The target was a DUF2594 family protein from Photorhabdus.

Target sequence: MNKIDLISSSDTETLATEVTCLKVLLASILKTMGQAHAGRVVLNLERVIAEMGDEKQARIFENTVQQIKTLYRQ

Starting minibinder sequence: SLSEEQRKEAREKFLKIVEEFRKKRAAEAKAKGLPPPEITEEQLEKLIDDRFFNLAKVIAEDEGKFDRRIAEFVAEDLMTDIEKKYRPPV

Backbone model:
């Protein structure tokens, strides 16, 4: 095993926290890009979501994108 | 890069979208009893120009194509920024 362990925990609470951290990081990256480039990135992802065949998966993706957009606007 | 005429046309389209968003947000704020942002015309123009500068880069990268959805995203960001910075505390 590497000295630096990048493997995510199997514990649900720890995984949820790690995902939240990644959402915050992504929002920060979007802020750095400038508004129009950030808009292009978000819209590209929303297009991918609209093409998803699995409705449950698409709703999870859509909710996640909305959370990131909310963080971006703070 | 965009020609002067392409840039002027794109700016006019963006300004119309911004005005649509301002009217919608003002109506929403009024319905909630929130005070309007206290922004001067000069302050607003500077924020619009900054946002349009960024939008114009994307339009140029996209071979002059004006994507209304990207412009709306930028307008939404502009409205949020105005409300955060210029709305009086309640």
């Amino acid at each position: 095993m590497n000295k630096i362990d990048l493997i995510s925990s199997s514990d649900t609470e720890t995984l949820a926290t790690e995902v939240t951290c990644l959402k915050v990081l992504l929002a920060s990256i979007l802020k750095t890009m400038g508004q129009a480039h950030a808009g292009r990135v978000v819209l590209n992802l929303e297009r991918v979501i609209a093409e998803m065949g699995d409705e449950k998966q698409a709703r999870i993706f859509e909710n996640t994108v909305q959370q990131i957009k909310t963080l971006y606007r703070q | 890069s965009l020609s002067e005429e392409q840039r002027k046309e794109a700016r006019e389209k963006f300004l119309k979208i911004v005005e649509e968003f301002r009217k919608k947000r003002a109506a929403e704020a009024k319905a909630k009893g929130l005070p309007p942002p206290e922004i001067t015309e000069e302050q607003l123009e500077k924020l619009i120009d900054d946002r349009f500068f960024n939008l114009a880069k994307v339009i140029a990268e996209d071979e002059g194509k004006f994507d209304r959805r990207i412009a709306e995203f930028v307008a939404e960001d502009l409205m949020t920024d105005i409300e955060k910075k210029y709305r009086p505390p309640v």

All structures and outcomes here were computed, and no affinity was measured.

Computed against the starting binder, I70Y was strongly negative for binding. I70, on binder helix 3, had rested against target A36, R40 and L43, and the mutant could not be placed reliably on the target. A tyrosine ring was probably too bulky for the space isoleucine filled. The starting design remained the current lead.

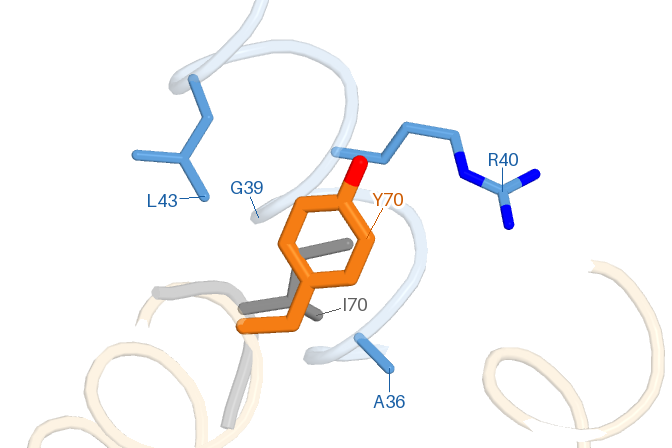
I70Y, with the old side chain in gray, the new one in orange, and target A36, G39, R40 and L43 in blue. Dashes in these pictures mark polar contacts in a single prediction; only those that persist from model to model count as bonds in the text.

Following F73S, predicted binding to the target was sharply reduced. The helix 3 phenylalanine had covered target A38, G39, V42 and Y72, and no dependable complex emerged with serine. A small polar residue presumably left this largely nonpolar patch uncovered. The mutation was dropped.

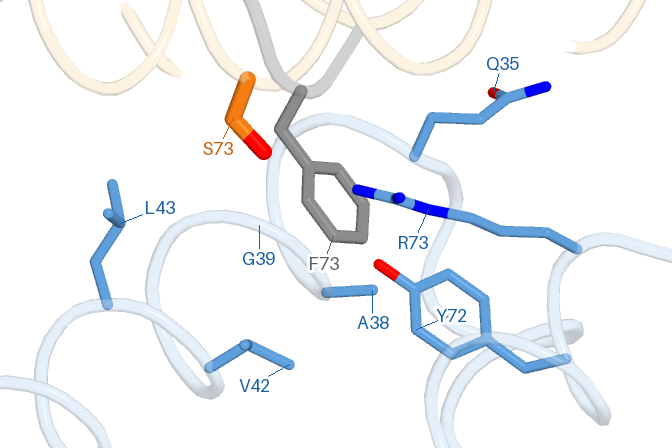
F73S beside target Q35, A38, G39, V42 and Y72.

When V58L/I70L/F73Q was modeled, the complex was greatly destabilized relative to the current lead, and its arrangement became uncertain. V58 on binder helix 2 had contacted target A36, H37 and R40, next to the helix 3 contacts of I70 and F73. Losing the aromatic ring again was a plausible cause, but the mutations were not separated, and none was kept.

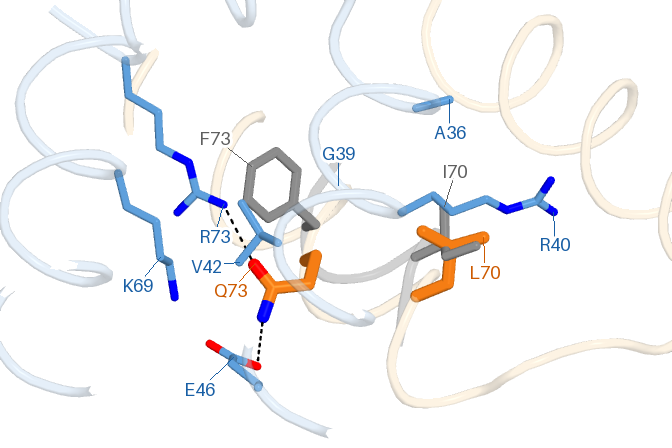
F73Q and I70L among target A36, G39, R40, V42 and K69.

With E61L made, binding was predicted to be far poorer. E61 on helix 2 had leaned on target H37, hydrogen-bonded to it and formed a salt bridge with target R40. Leucine could supply neither polar interaction, which may explain why this design found no settled binding mode. The current lead stood.

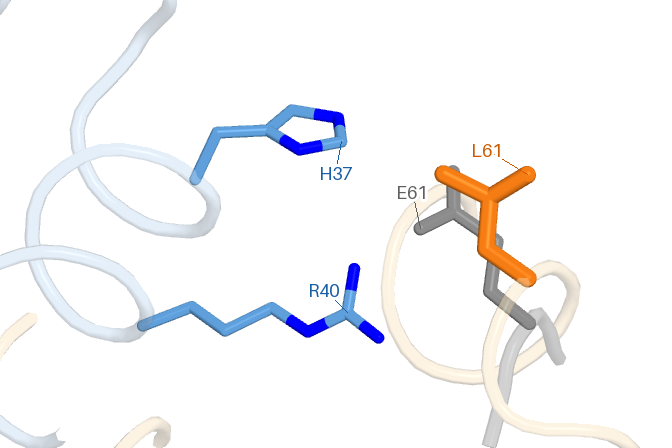
E61L next to target H37 and R40.

The modeled interaction of the L55F/R69I/T80Q design lost much of its strength against the current lead. Binder L55 on helix 2 and T80 on helix 3 had only grazed target A36 and R73, respectively. Binder R69 on helix 3 had touched target L43 while lying near the like charge of target R47. Any relief from that repulsion was apparently outweighed, but without a trustworthy structure the cause stayed unclear. The design was set aside.

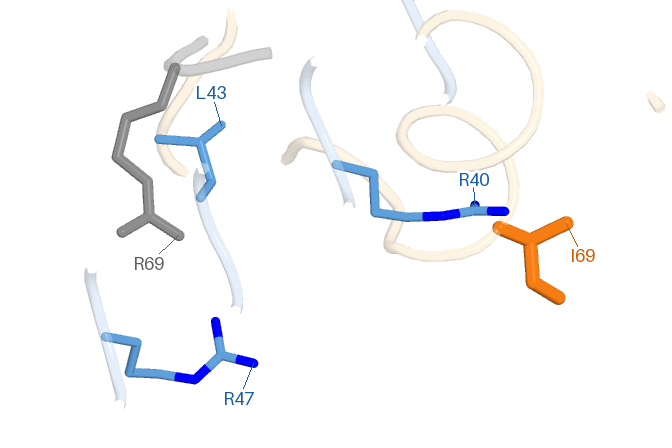
R69I laid onto the earlier design's pose, with target R40, L43 and R47.

The F73W mutation was predicted to leave the binder better able to bind the target. Tryptophan kept phenylalanine's contacts with target G39, V42 and Y72, exchanged target A38 for K69, and hydrogen-bonded to the backbone of target Q35. The broader ring and its NH donor seemed to outweigh the loss of packing between binder E76 and target R73. This design became the current lead.

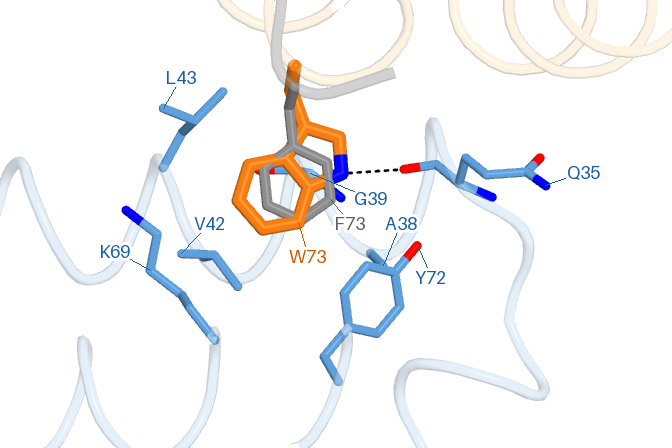
F73W surrounded by target Q35, A38, G39, V42, K69 and Y72.

Computed against the new lead, R69D/W73Y/D77L was heavily negative for binding. These helix 3 mutations reversed the charge near target R47, replaced the indole and removed the carboxylate that had hydrogen-bonded to target Y72. No credible placement was found. Lost hydrogen bonds may have contributed, though no single mutation could be blamed, and the lead was unchanged.

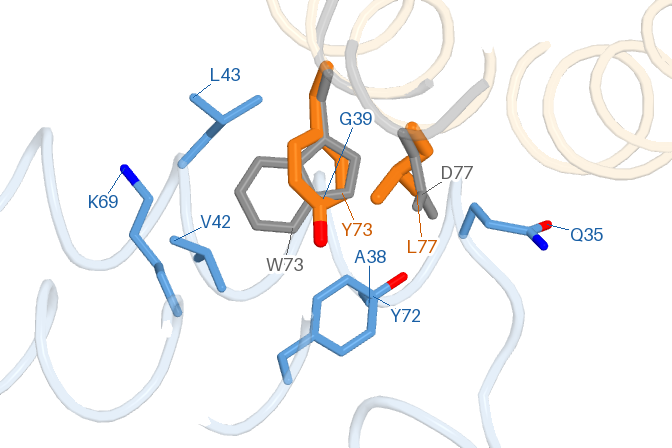
W73Y and D77L overlaid on the earlier design's pose, with target Q35, G39, V42, K69 and Y72.

Following V58L/E63G/T80I, predicted binding was enhanced. L58 touched target A36, H37 and R40 as valine had, and binder loop position 63 made no lasting contact before or after. I80 reached target R73, which threonine had not held steadily, and binder D77 gained a salt bridge to that arginine while losing its packing against target Q35. Binder E61 lost its packing on target H37 and its salt bridge to target R40, but kept its hydrogen bond. Closer engagement of R73 was one possible explanation, and all three mutations entered the current lead together.

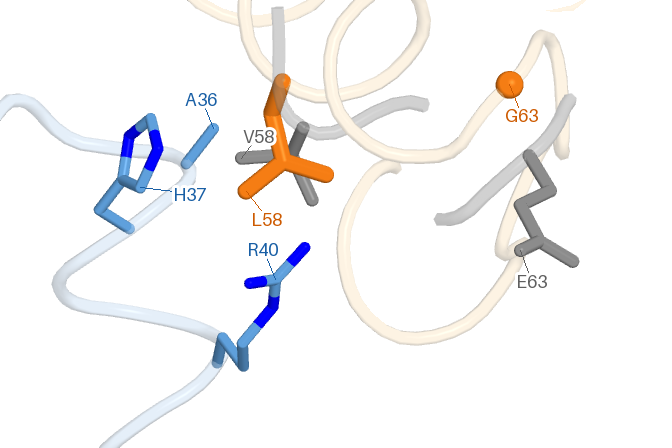
V58L and E63G shown with target A36, H37 and R40.

When E61H/V74K/D77M was modeled, the complex was severely destabilized and had no well-defined geometry. Binder E61 had hydrogen-bonded to target H37, and binder D77 had paired with target R73. Besides removing both acids, the design put a long, charged lysine where helix 3 V74 had nestled against target Q35 and A36. Any of these could have hurt, and all were discarded.

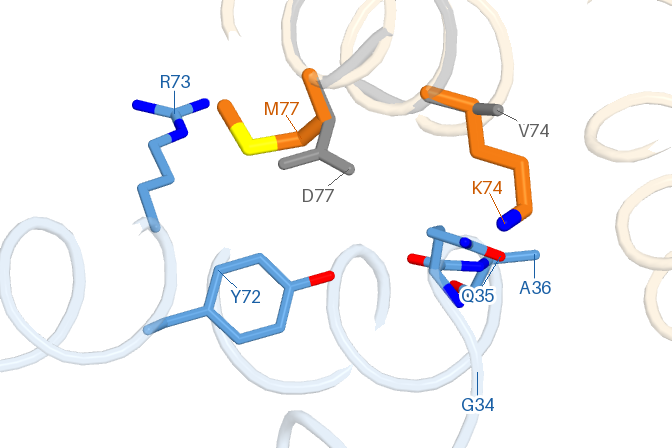
V74K and D77M placed on the earlier design's pose, with target G34, Q35, A36, Y72 and R73.

With L55W made, binding was expected to be much poorer than in the current lead. Tryptophan pressed against target A36, which leucine had only brushed. Binder W73 and E76 gained contacts with target R73, while N54 on binder helix 2 lost its contact with target G34. The large ring may have shifted the helices, but the contacts did not explain so large a drop. L55 was retained.

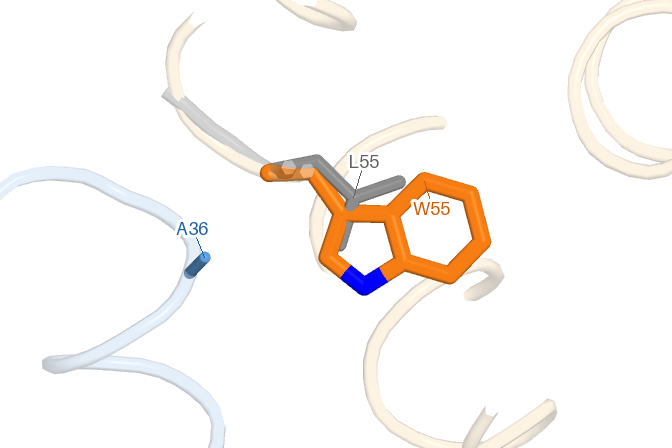
L55W beside target A36.

The predicted interaction of the L58W/R69M/D77W design was far weaker than that of the current lead, with no convincing docked arrangement. Tryptophans replaced the leucine lying on target A36, H37 and R40 and the aspartate paired with target R73, whereas binder R69 had only skimmed target L43. Crowding was a reasonable but untested explanation. The design was not kept.

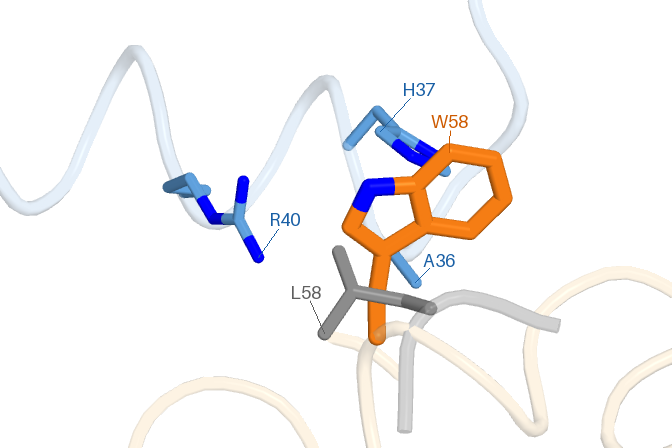
L58W superimposed on the earlier design's pose, with target A36, H37 and R40.

The A10I/I59G/I70L design was predicted to be much less able to bind the target. Binder positions 10 on helix 1 and 59 on helix 2 had no persistent target contact in either form, although glycine can weaken a helix. L70 kept target A36 but traded target R40 for G39 and L43. Helix 3 gained other contacts, yet binder N54 lost its hold on target G34 and the backbone of Q35 and A36, suggesting a shifted fit. The current lead stayed.

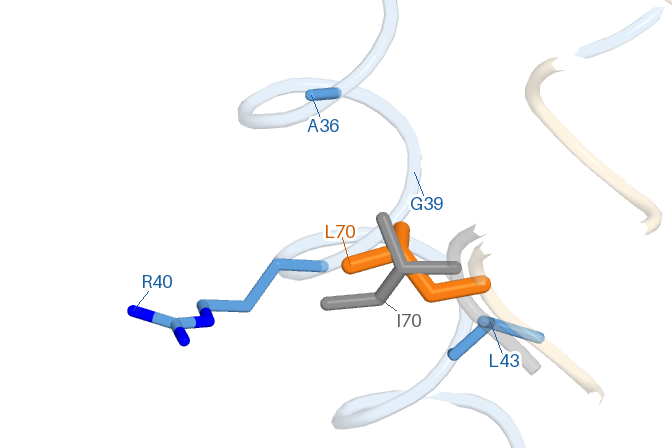
I70L from the triple mutant, with target A36, G39, R40 and L43.

Computed against the current lead, R51Y/L58R/I80N was strongly negative for binding and gave no reliable pose. Binder R51 on helix 2 had lain against target Q35. The new R58 would have brought positive charge toward target R40, and N80 replaced the nonpolar side chain that met target R73. Repulsion and lost packing were both plausible, and the design was abandoned.

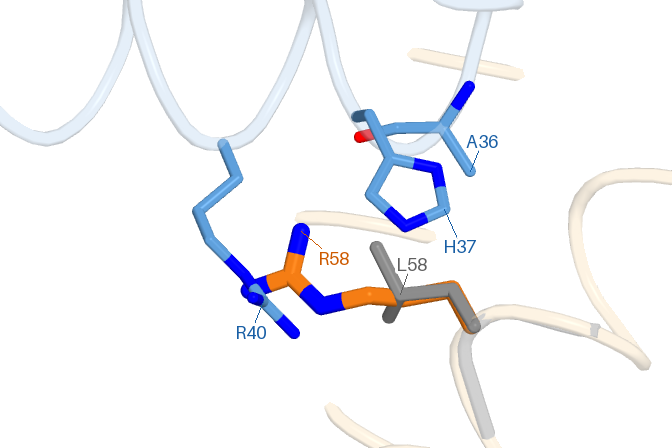
L58R laid onto the earlier design's pose, near target A36, H37 and R40.

Following K84Q, predicted binding was essentially unaltered. Glutamine preserved the hydrogen bond from this helix 3 position to the backbone of target R73, so a neutral donor appeared sufficient. The salt bridge from binder D77 to the same arginine disappeared at no evident cost. The current lead kept K84.

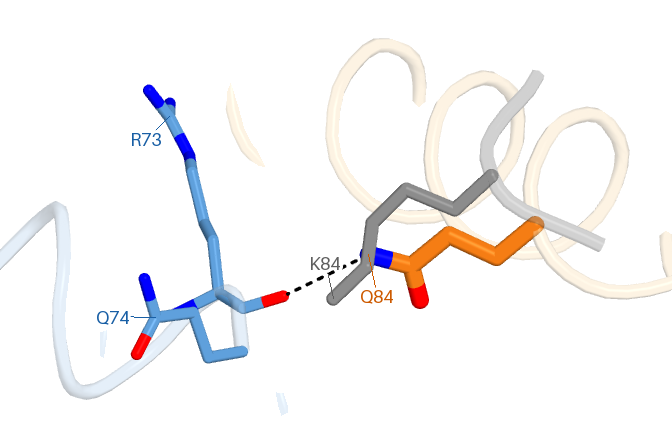
K84Q with target R73 and Q74.

When I70L was modeled alone, the complex was greatly destabilized. Leucine contacted target G39 and L43 instead of A36 and R40, and binder N54 again let go of target G34, Q35 and A36. New contacts, including a salt bridge from binder R69 to target E46, did not compensate. Since leucine and isoleucine are the same size, branching probably determined the fit. I70 stayed, and this mutation could have sufficed to spoil both earlier designs containing it.

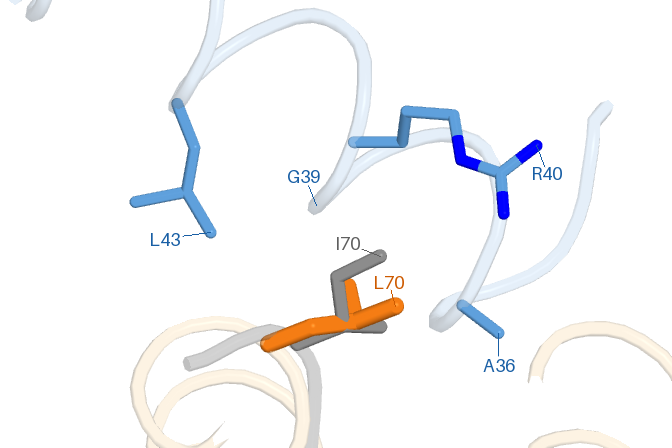
I70L as a single mutation, with target A36, G39, R40 and L43.

With R51S made, binding was predicted to be better. Serine hydrogen-bonded to target Q35, against which arginine had only packed. Binder N54 also gained packing with Q35, and binder D77 gained hydrogen bonds to target Q35 and Y72. The shorter side chain may have allowed both helices to close around the glutamine. This design became the current lead.

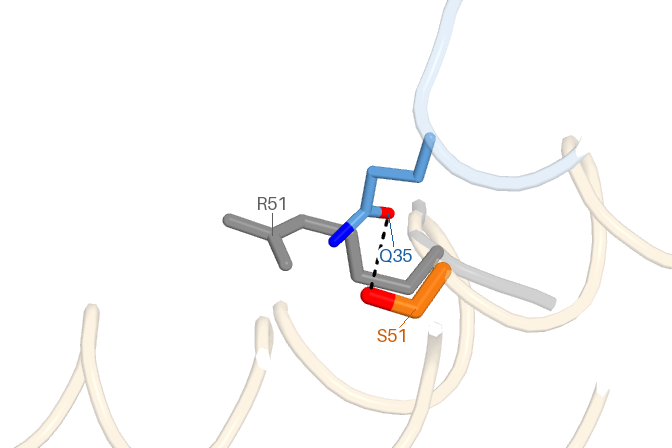
R51S next to target Q35.

The modeled interaction of the A56L/L58M/D81Y design gained strength over the current lead. M58 covered target A36, H37 and R40 just as leucine had. Binder positions 56 on helix 2 and 81 on helix 3 made no consistent target contact before or after. Flexible methionine may have fitted better, or the other mutations may have steadied the binder, but the contacts did not settle this. All three were kept.

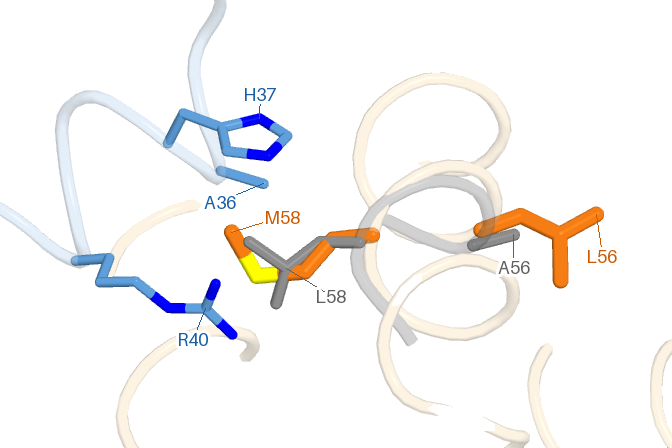
L58M and A56L shown with target A36, H37 and R40.

The best design overall carried R51S/A56L/V58M/E63G/F73W/T80I/D81Y. It had a confidently modeled interface and was predicted to bind far better than the starting binder.

Final sequence: SLSEEQRKEAREKFLKIVEEFRKKRAAEAKAKGLPPPEITEEQLEKLIDDSFFNLLKMIAEDGGKFDRRIAEWVAEDLMIYIEKKYRPPV

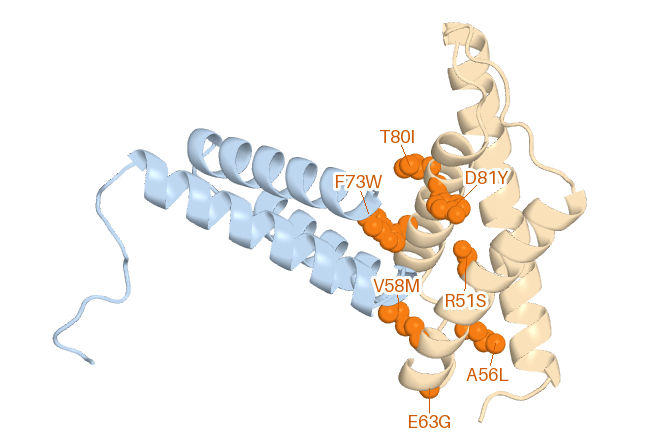
The whole final complex, with the target in pale blue, the binder in pale orange and side chains that differ from the start as orange spheres.

The predictions favored a binder whose helices 2 and 3 laid well-fitted nonpolar side chains over target A36, G39 and their neighbors. On the binder, that meant tryptophan at 73, isoleucine specifically at 70, and a medium-sized hydrophobic residue at 58, accompanied by V74 and I80. Around this core they favored hydrogen-bonding partners: a small serine at binder 51 for target Q35, binder N54 for the nearby target backbone, binder E61 for target H37, binder D77 for target Q35 and Y72, and lysine or glutamine at binder 84 for the backbone of target R73. Binder acids D62 and D77 paired with target R40 and R73 in the final model.

The predictions disfavored leucine or tyrosine at binder 70, serine at 73, leucine at 61 and tryptophan at 55. Very bulky or positively charged residues at 58, lysine at 74 and hydrophobic replacements at 77 also looked worth avoiding, although these were tried only alongside other mutations.